Editing a minibinder against a Sphingomonas nuclear transport factor 2 family protein

The target was a nuclear transport factor 2 family protein from an unclassified Sphingomonas. Its site consisted mostly of strands, with some adjoining loops, and mixed hydrophobic and charged side chains.

Target sequence: MRFTSATTVMLFLASSTAWAKPPSIEAQLIDREKQSWAAWQGQDVAFWKRHLSTDHVEIDGPNGPQDRDYVINGVANRKCSVASYNLGSFTFRQLGPDAGMLVYRATQEFACGDKHIPNSGWVTSLYQRRGGRWLNVLFEHLLIPPPKPAEPAKG

The starting design was a 65-residue, three-helix minibinder: MDRIERKFESIRKSLGPEAIREIKKFMYSLISEVEKSASSESSAEDRKSLEYLVEIIAALLRRRR

The two are predicted to dock like this:
């Protein structure tokens, strides 16, 4: 009589792998938005060219609506560094299988030589999947002017 | 500005009516939050930020000349 080693069959069940599911659209877009802020800080023009749709509109505070080229030129030609930024309070809205919208709070601090210029506000960021890729089609950062003491903090 | 308005129209058309309806629902949800914030003595800065957000989303939904 042979040992069937039926207990070895139990190892097949233990060896089944739990593959990670693809991230939700929400997680993908939040991650993409975070990457865009890193690319903004690092002046990564190539990222921005891939990130923005051809019909992208950006609402840049008091300057009103601007196009894709305005944004890319701003990334390329910014003179002040982005010393820090923080993103939080994300809300996501699915707009169909190929579109999603993020709303969140953003703060950032520019360093222009010795000057420290903080800002904060809400962001609306709209994505659409086109040709299998997520592109940013609308971005708005509604800035609240910095407090006056922050500008002349050092005499 | 006609150039920017054409881009807004392009975005609205590519999104389609289902996405536009969802954006409208979201806008009305934000309006409700602004109204609650006004009655709850929330910080004036947070309330003002929500009001600006509503204005921007409304501008996305409007056609302009």
């Amino acid at each position: 009589m042979r040992f069937t080693s039926a207990t070895t069959v139990m190892l097949f069940l233990a060896s089944s792998t739990a593959w990670a599911k693809p991230p939700s659209i929400e997680a993908q877009l939040i991650d993409r938005e975070k990457q865009s802020w890193a690319a903004w800080q690092g002046q990564d023009v190539a990222f921005w060219k891939r990130h923005l749709s051809t019909d992208h509109v950006e609402i840049d505070g008091p300057n009103g609506p601007q196009d894709r080229d305005y944004v890319i030129n701003g990334v390329a030609n910014r003179k002040c560094s982005v010393a820090s930024y923080n993103l939080g309070s994300f809300t996501f809205r699915q707009l169909g299988p190929d579109a999603g919208m993020l709303v969140y709070r953003a703060t950032q601090e520019f360093a222009c030589g010795d000057k420290h210029i903080p800002n904060s506000g809400w962001v609306t960021s709209l994505y659409q999947r086109r040709g299998g890729r997520w592109l940013n089609v609308l971005f708005e950062h509604l800035l609240i002017p910095p407090p006056k003491p922050a500008e002349p903090a050092k005499g | 500005m006609d150039r920017i308005e054409r881009k807004f129209e392009s975005i609205r058309k590519s999104l389609g009516p289902e996405a536009i309806r969802e954006i409208k629902k979201f806008m009305y949800s934000l309006i409700s939050e602004v109204e609650k914030s006004a009655s709850s003595e929330s910080s004036a800065e947070d309330r003002k930020s929500l009001e600006y957000l509503v204005e921007i989303i409304a501008a996305l939904l409007r056609r302009r000349r």

Its first helix lay near the target's Asp55, Val57 and Gln128, its second near Leu95 and Met101, and its third near Arg105, Trp122 and Leu142. All structures and binding effects described here were predicted, and none were measured. Each mutant was made from the running best, initially the starting design, and compared with it.

With I57V, predicted affinity for the target stayed about where it was. The binder's Ile57, in helix 3, had only grazed the target's Thr124, and the shorter valine made no consistent contact. There was apparently little to lose, and the edit was not kept.

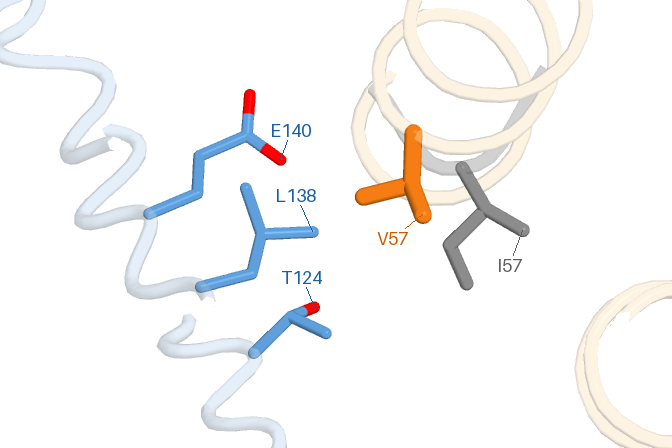
I57V near the target's Thr124, Leu138 and Glu140, with the old side chain gray, the new one orange and target residues blue. Throughout, dashed lines are the polar contacts of just the one model drawn; the description keeps to bonds found in a majority of the models.

The modeled complex suggested that I11V left binding essentially unchanged. The binder's Ile11, in helix 1, rested against the target's Asp55, Val57 and Val137. Valine, one carbon smaller, lost Val57 but held the others, which seemed to suffice. The starting design remained the running best.

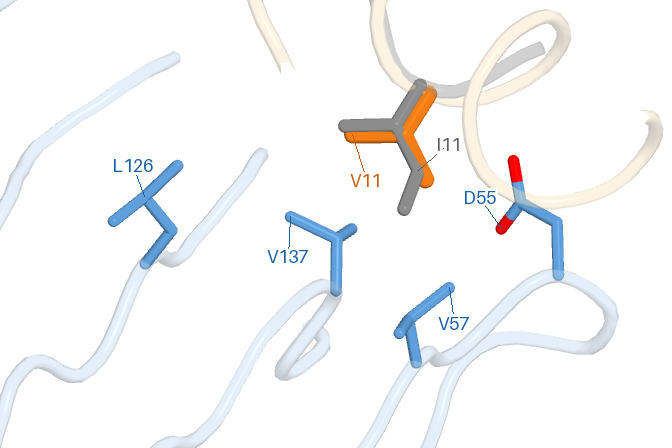
I11V beside the target's Asp55, Val57 and Val137.

Owing to Y52K, the predicted complex strengthened. Lysine lay against the target's Leu142 as tyrosine had, since its long carbon chain can also cover a hydrophobic surface. Further along helix 3, the binder's Leu53 gained contact with the target's Thr124, and Ile57 with Leu138. Removing the ring may have let the helix settle closer. This mutant became the running best.

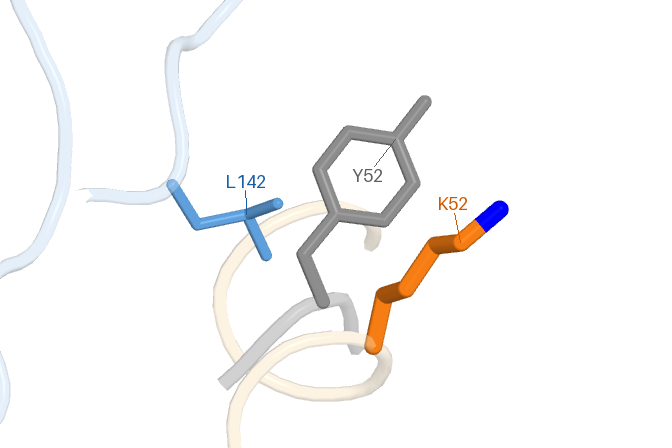
Y52K beside the target's Leu142.

L53Y+I56Q yielded a looser predicted binder. The binder's Leu53 had nestled among the target's Trp122, Thr124, Glu140 and Leu142, whereas tyrosine kept only Glu140 and Leu142. Glutamine at 56 gave up isoleucine's contact with the target's Glu140 and merely brushed Ile59. Either more polar side chain could have spoiled the fit, and both were dropped.

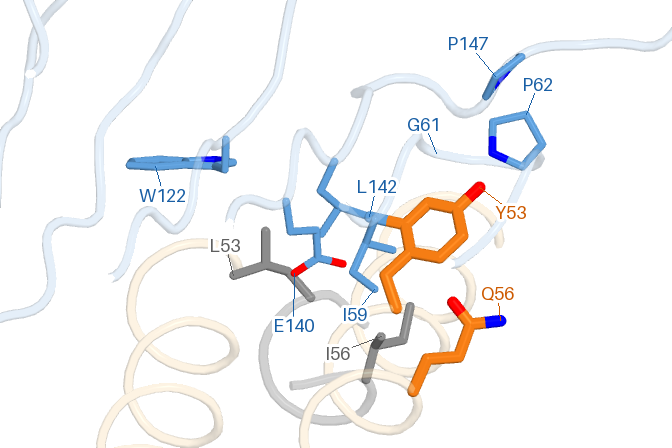
L53Y+I56Q near the target's Ile59, Trp122, Glu140 and Leu142.

With I11M+L50V, predicted affinity fell sharply, and the binder could not be placed reliably on the target. Its Ile11 had touched the target's Asp55, Val57 and Val137, and its Leu50, in helix 3, had leaned on Trp122. Methionine might have crowded the first patch, or valine fallen short of the second, but without a trustworthy structure the cause stayed open. The pair was discarded.

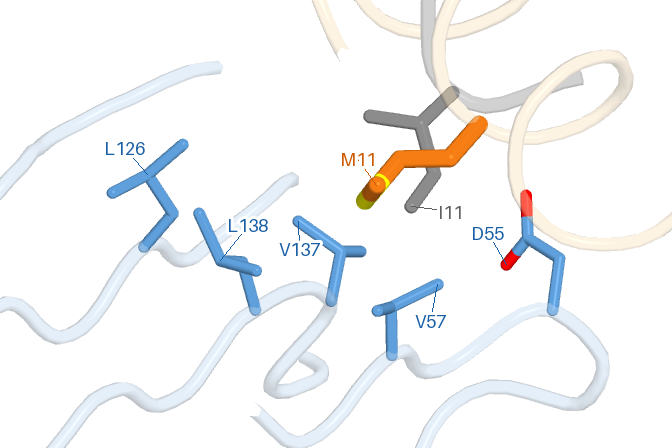
I11M near the target's Asp55, Val57 and Val137.

The modeled complex suggested that S14L+L53G greatly loosened binding. The binder's Ser14, in helix 1, had hydrogen-bonded to the target's Gln128, while leucine, lacking a hydroxyl, simply lay against it. Glycine at 53 abandoned the target's Trp122, Thr124 and Glu140 and scarcely reached Leu142. Glycine also tends to destabilize helices. Both edits were plausible culprits, and neither was kept.

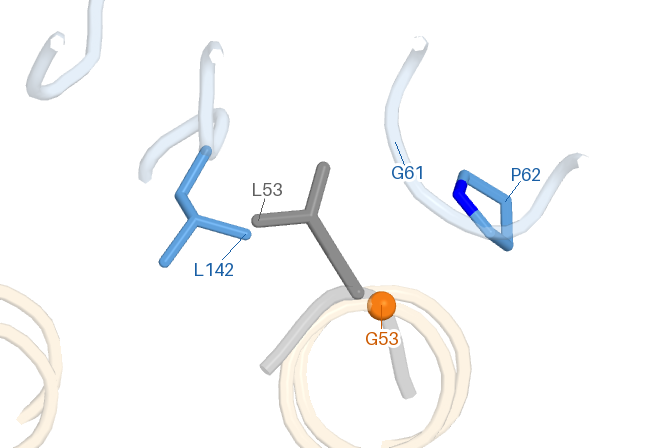
L53G near the target's Gly61, Pro62 and Leu142, with the old binder laid onto the new pose.

Owing to M27N+D46F, the predicted complex weakened severely, with no dependable binding arrangement. The binder's Asp46, in helix 3, had formed a salt bridge with the target's Arg105, which phenylalanine cannot do. Asparagine put a polar group in helix 2 where Met27 had skimmed the target's Met101, Val103 and Thr124. Their effects could not be separated, and the running best stood.

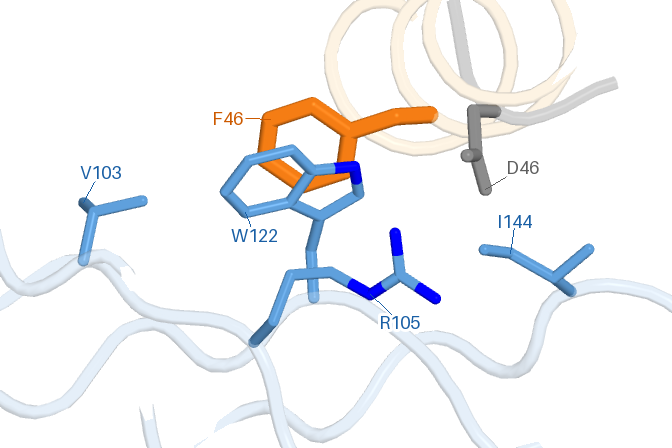
D46F near the target's Arg105, Trp122 and Ile144, with the mutant laid onto the earlier design's pose.

L61F yielded a tighter predicted binder and was carried forward. Both leucine and phenylalanine, late in helix 3, sat against the target's Leu138, but the broad ring may have covered it better. The binder's Ile57 lost its own contact with that leucine, while Ala19 gained one with the target's Leu95.

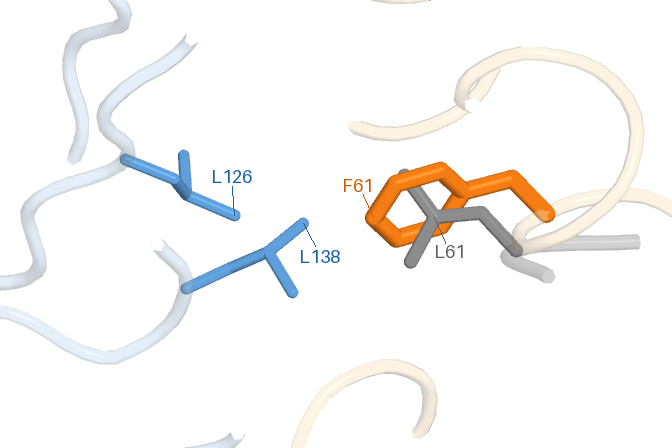
L61F beside the target's Leu126 and Leu138.

With K7L, predicted affinity dropped steeply. The binder's Lys7, in helix 1, had lain between the target's Asp55 and Asp67 and hydrogen-bonded to the backbone of Thr54. Leucine still touched both aspartates and added Val57, but had neither the bond nor the charge. A hydrophobic group probably suited this acidic patch poorly, and lysine stayed.

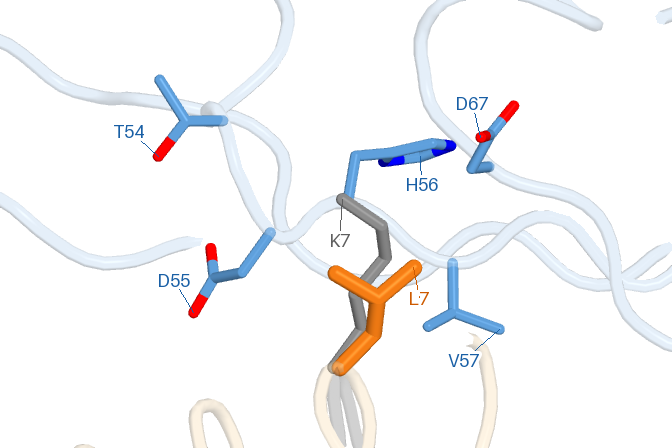
K7L among the target's Thr54, Asp55, Val57 and Asp67.

The modeled complex suggested that M27I made binding much looser. The binder's Met27 had only lightly touched the target's Met101 and Val103, and isoleucine made no lasting contact. The binder's Ile57 also left the target's Glu140. These small losses hardly explained so large an effect, though methionine's reach and flexibility may have helped the helices fit together. The edit was set aside.

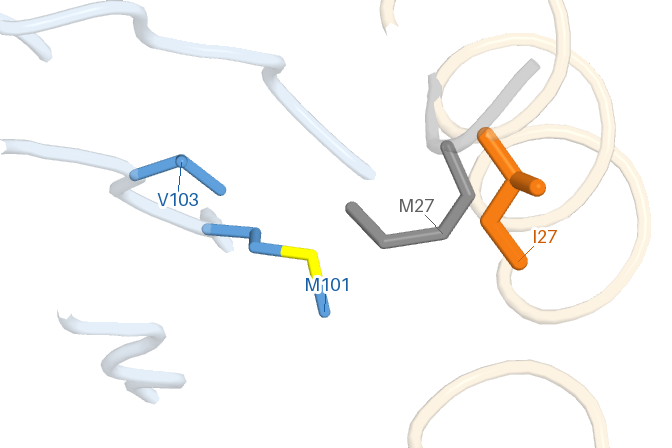
M27I near the target's Met101 and Val103.

After A19V, the predicted complex was about as strong as before. Valine, in helix 2, kept alanine's contact with the target's Leu95 and added Ala99, while the binder's Ser14 lost a hydrogen bond to the target's Arg130. Gains and losses perhaps canceled, and alanine was retained.

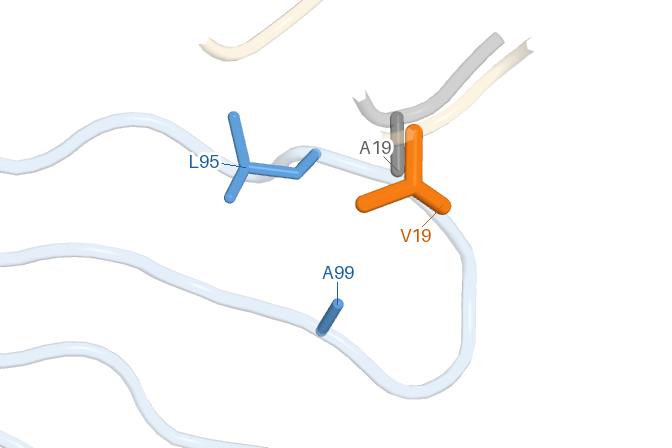
A19V beside the target's Leu95 and Ala99.

S14T+F61Y yielded a far looser predicted binder and was dropped. Threonine touched the target's Gln128 but, despite its hydroxyl, did not reproduce serine's hydrogen bonds to Gln128 and Arg130. Tyrosine lost phenylalanine's hold on the target's Leu138. Both edits looked conservative, yet an extra methyl or hydroxyl could matter in a close fit. Which mattered more was unresolved.

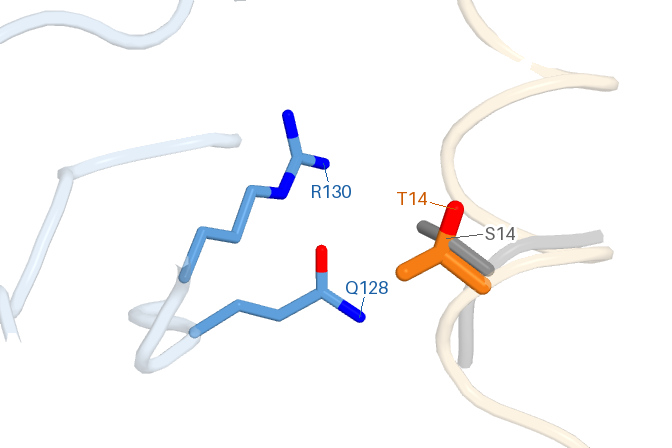
S14T beside the target's Gln128 and Arg130.

With D46E, predicted affinity held roughly steady. Glutamate preserved the salt bridge to the target's Arg105 and a backbone hydrogen bond with Trp122, while trading packing against Ile144 for Trp122. Either acid appeared to serve, and the running best kept aspartate.

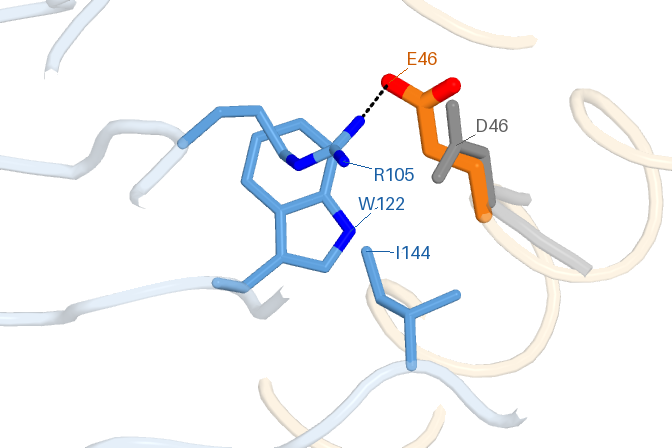
D46E among the target's Arg105, Trp122 and Ile144.

The modeled complex suggested that E45A+S49T tightened binding. In helix 3, the binder's Ser49 had contacted only the target's Ile144, whereas threonine, with its added methyl, also reached Trp122 and Leu142. Alanine at 45 skirted the target's Ile144 and Pro145 just as glutamate had. The contacts pointed toward threonine, but neither edit was tested alone. Both entered the running best.

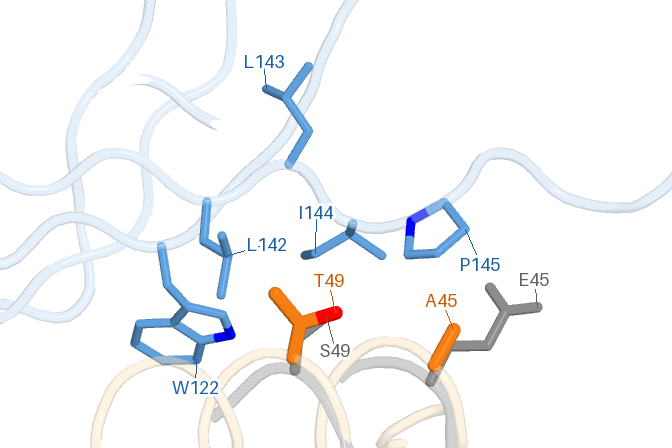
E45A+S49T near the target's Trp122, Leu142, Ile144 and Pro145.

Owing to E22Y+I57N, the predicted complex weakened greatly. The binder's Glu22, in helix 2, had formed a salt bridge with the target's Arg93 and rested on Leu95. Tyrosine lost the bridge and hardly met Leu95. Asparagine at 57 replaced isoleucine's packing against the target's Thr124 and Glu140 with a hydrogen bond to Glu140. That bond apparently could not offset the combined losses, and the pair was discarded.

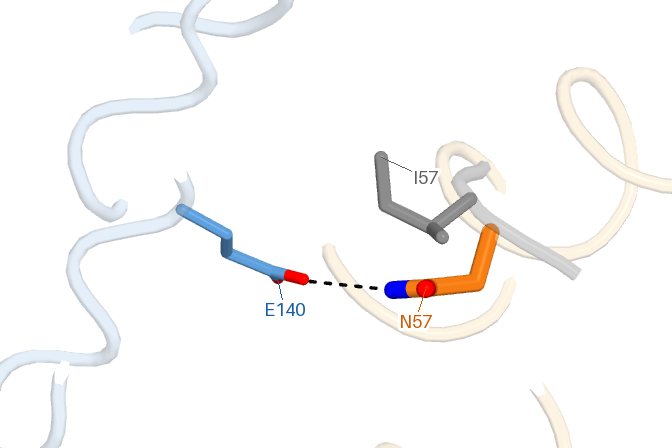
I57N beside the target's Glu140, with the old binder laid onto the new pose.

M27A+D46E yielded a looser predicted binder and was not kept. Alanine lost methionine's light contact with the target's Met101. Glutamate maintained the Arg105 salt bridge and the backbone bond with the target's Trp122, but lost aspartate's other hydrogen bond to that tryptophan. Since D46E alone had been neutral in an earlier design, shortening the binder's Met27 was the likelier cause.

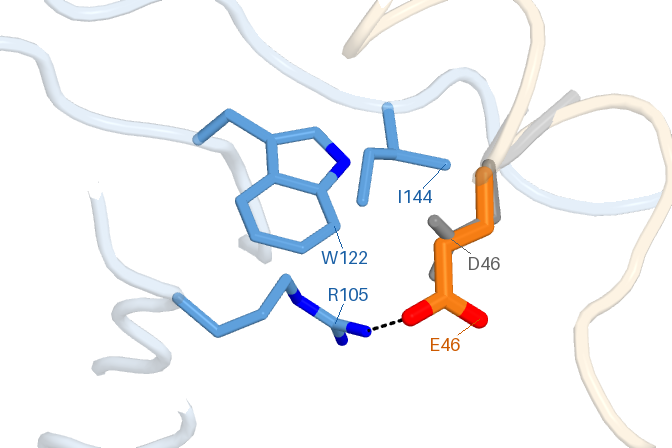
D46E beside the target's Arg105, Trp122 and Ile144.

With D46E+V54L, predicted affinity rose. Glutamate again held the salt bridge to the target's Arg105. The binder's Val54, in helix 3, had made no regular contact, but the longer leucine reached the target's Val103, and the binder's Ile23 gained Leu126. Given the earlier neutrality of D46E, this added hydrophobic packing was the more probable source of the gain. Both edits were carried forward.

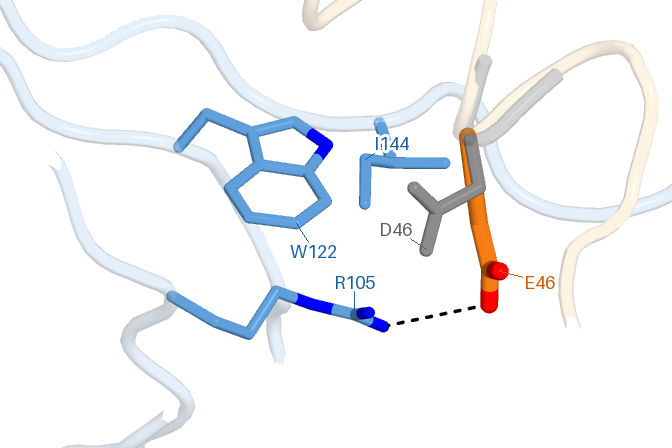
D46E near the target's Arg105, Trp122 and Ile144.

The modeled complex suggested that D2T+K7R made little difference to binding. Neither aspartate nor threonine at binder position 2, in a loop, engaged the target consistently. Arginine stayed against the target's Asp55 and Asp67 but lost lysine's hydrogen bond to the Thr54 backbone. Set beside K7L, this implied that positive charge mattered more than that bond. The running best was unchanged.

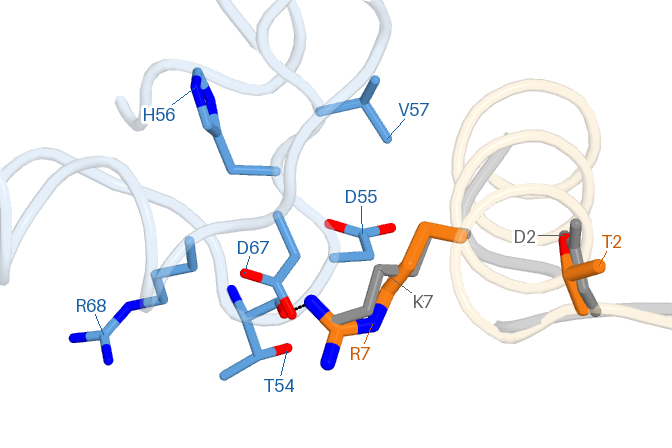
D2T+K7R near the target's Thr54, Asp55 and Asp67.

The best design overall carried E45A+D46E+S49T+Y52K+V54L+L61F, all in helix 3. It was predicted to bind far better than the starting design, with a confidently modeled interface.

Final sequence: MDRIERKFESIRKSLGPEAIREIKKFMYSLISEVEKSASSESSAAERKTLEKLLEIIAALFRRRR

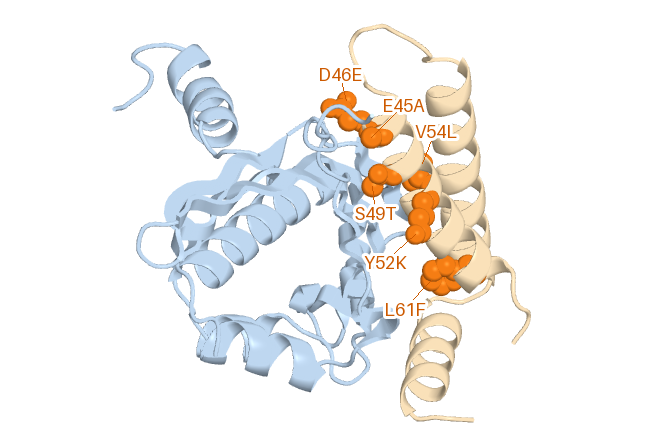
The final complex, with the target pale blue, the binder pale orange and side chains that differ from the start as orange spheres.

Taken together, the predictions favored close hydrophobic packing along the binder's third helix: threonine at 49 and leucines at 50 and 53 around the target's Trp122, leucine at 54 against Val103, and phenylalanine at 61 against Leu138. Lysine was preferred to tyrosine at 52, over the target's Leu142. Isoleucine or valine served at binder positions 11 and 57, and Met27 was best left alone despite its modest contact. The binder's Ile4, Phe8, Ile23 and Phe26 also carried the interface but were never varied.

Around that packing, the predictions favored matched polar partners: a positive side chain at binder position 7 for the target's Asp55 and Asp67, serine at 14 for Gln128 and Arg130, glutamate at 22 for Arg93, and either acid at 46 for Arg105. They disfavored swapping these partners for hydrophobic or aromatic groups, and putting glycine or more polar side chains at 53, 56, 57 or 61, although apart from position 7 those warnings rested on paired edits.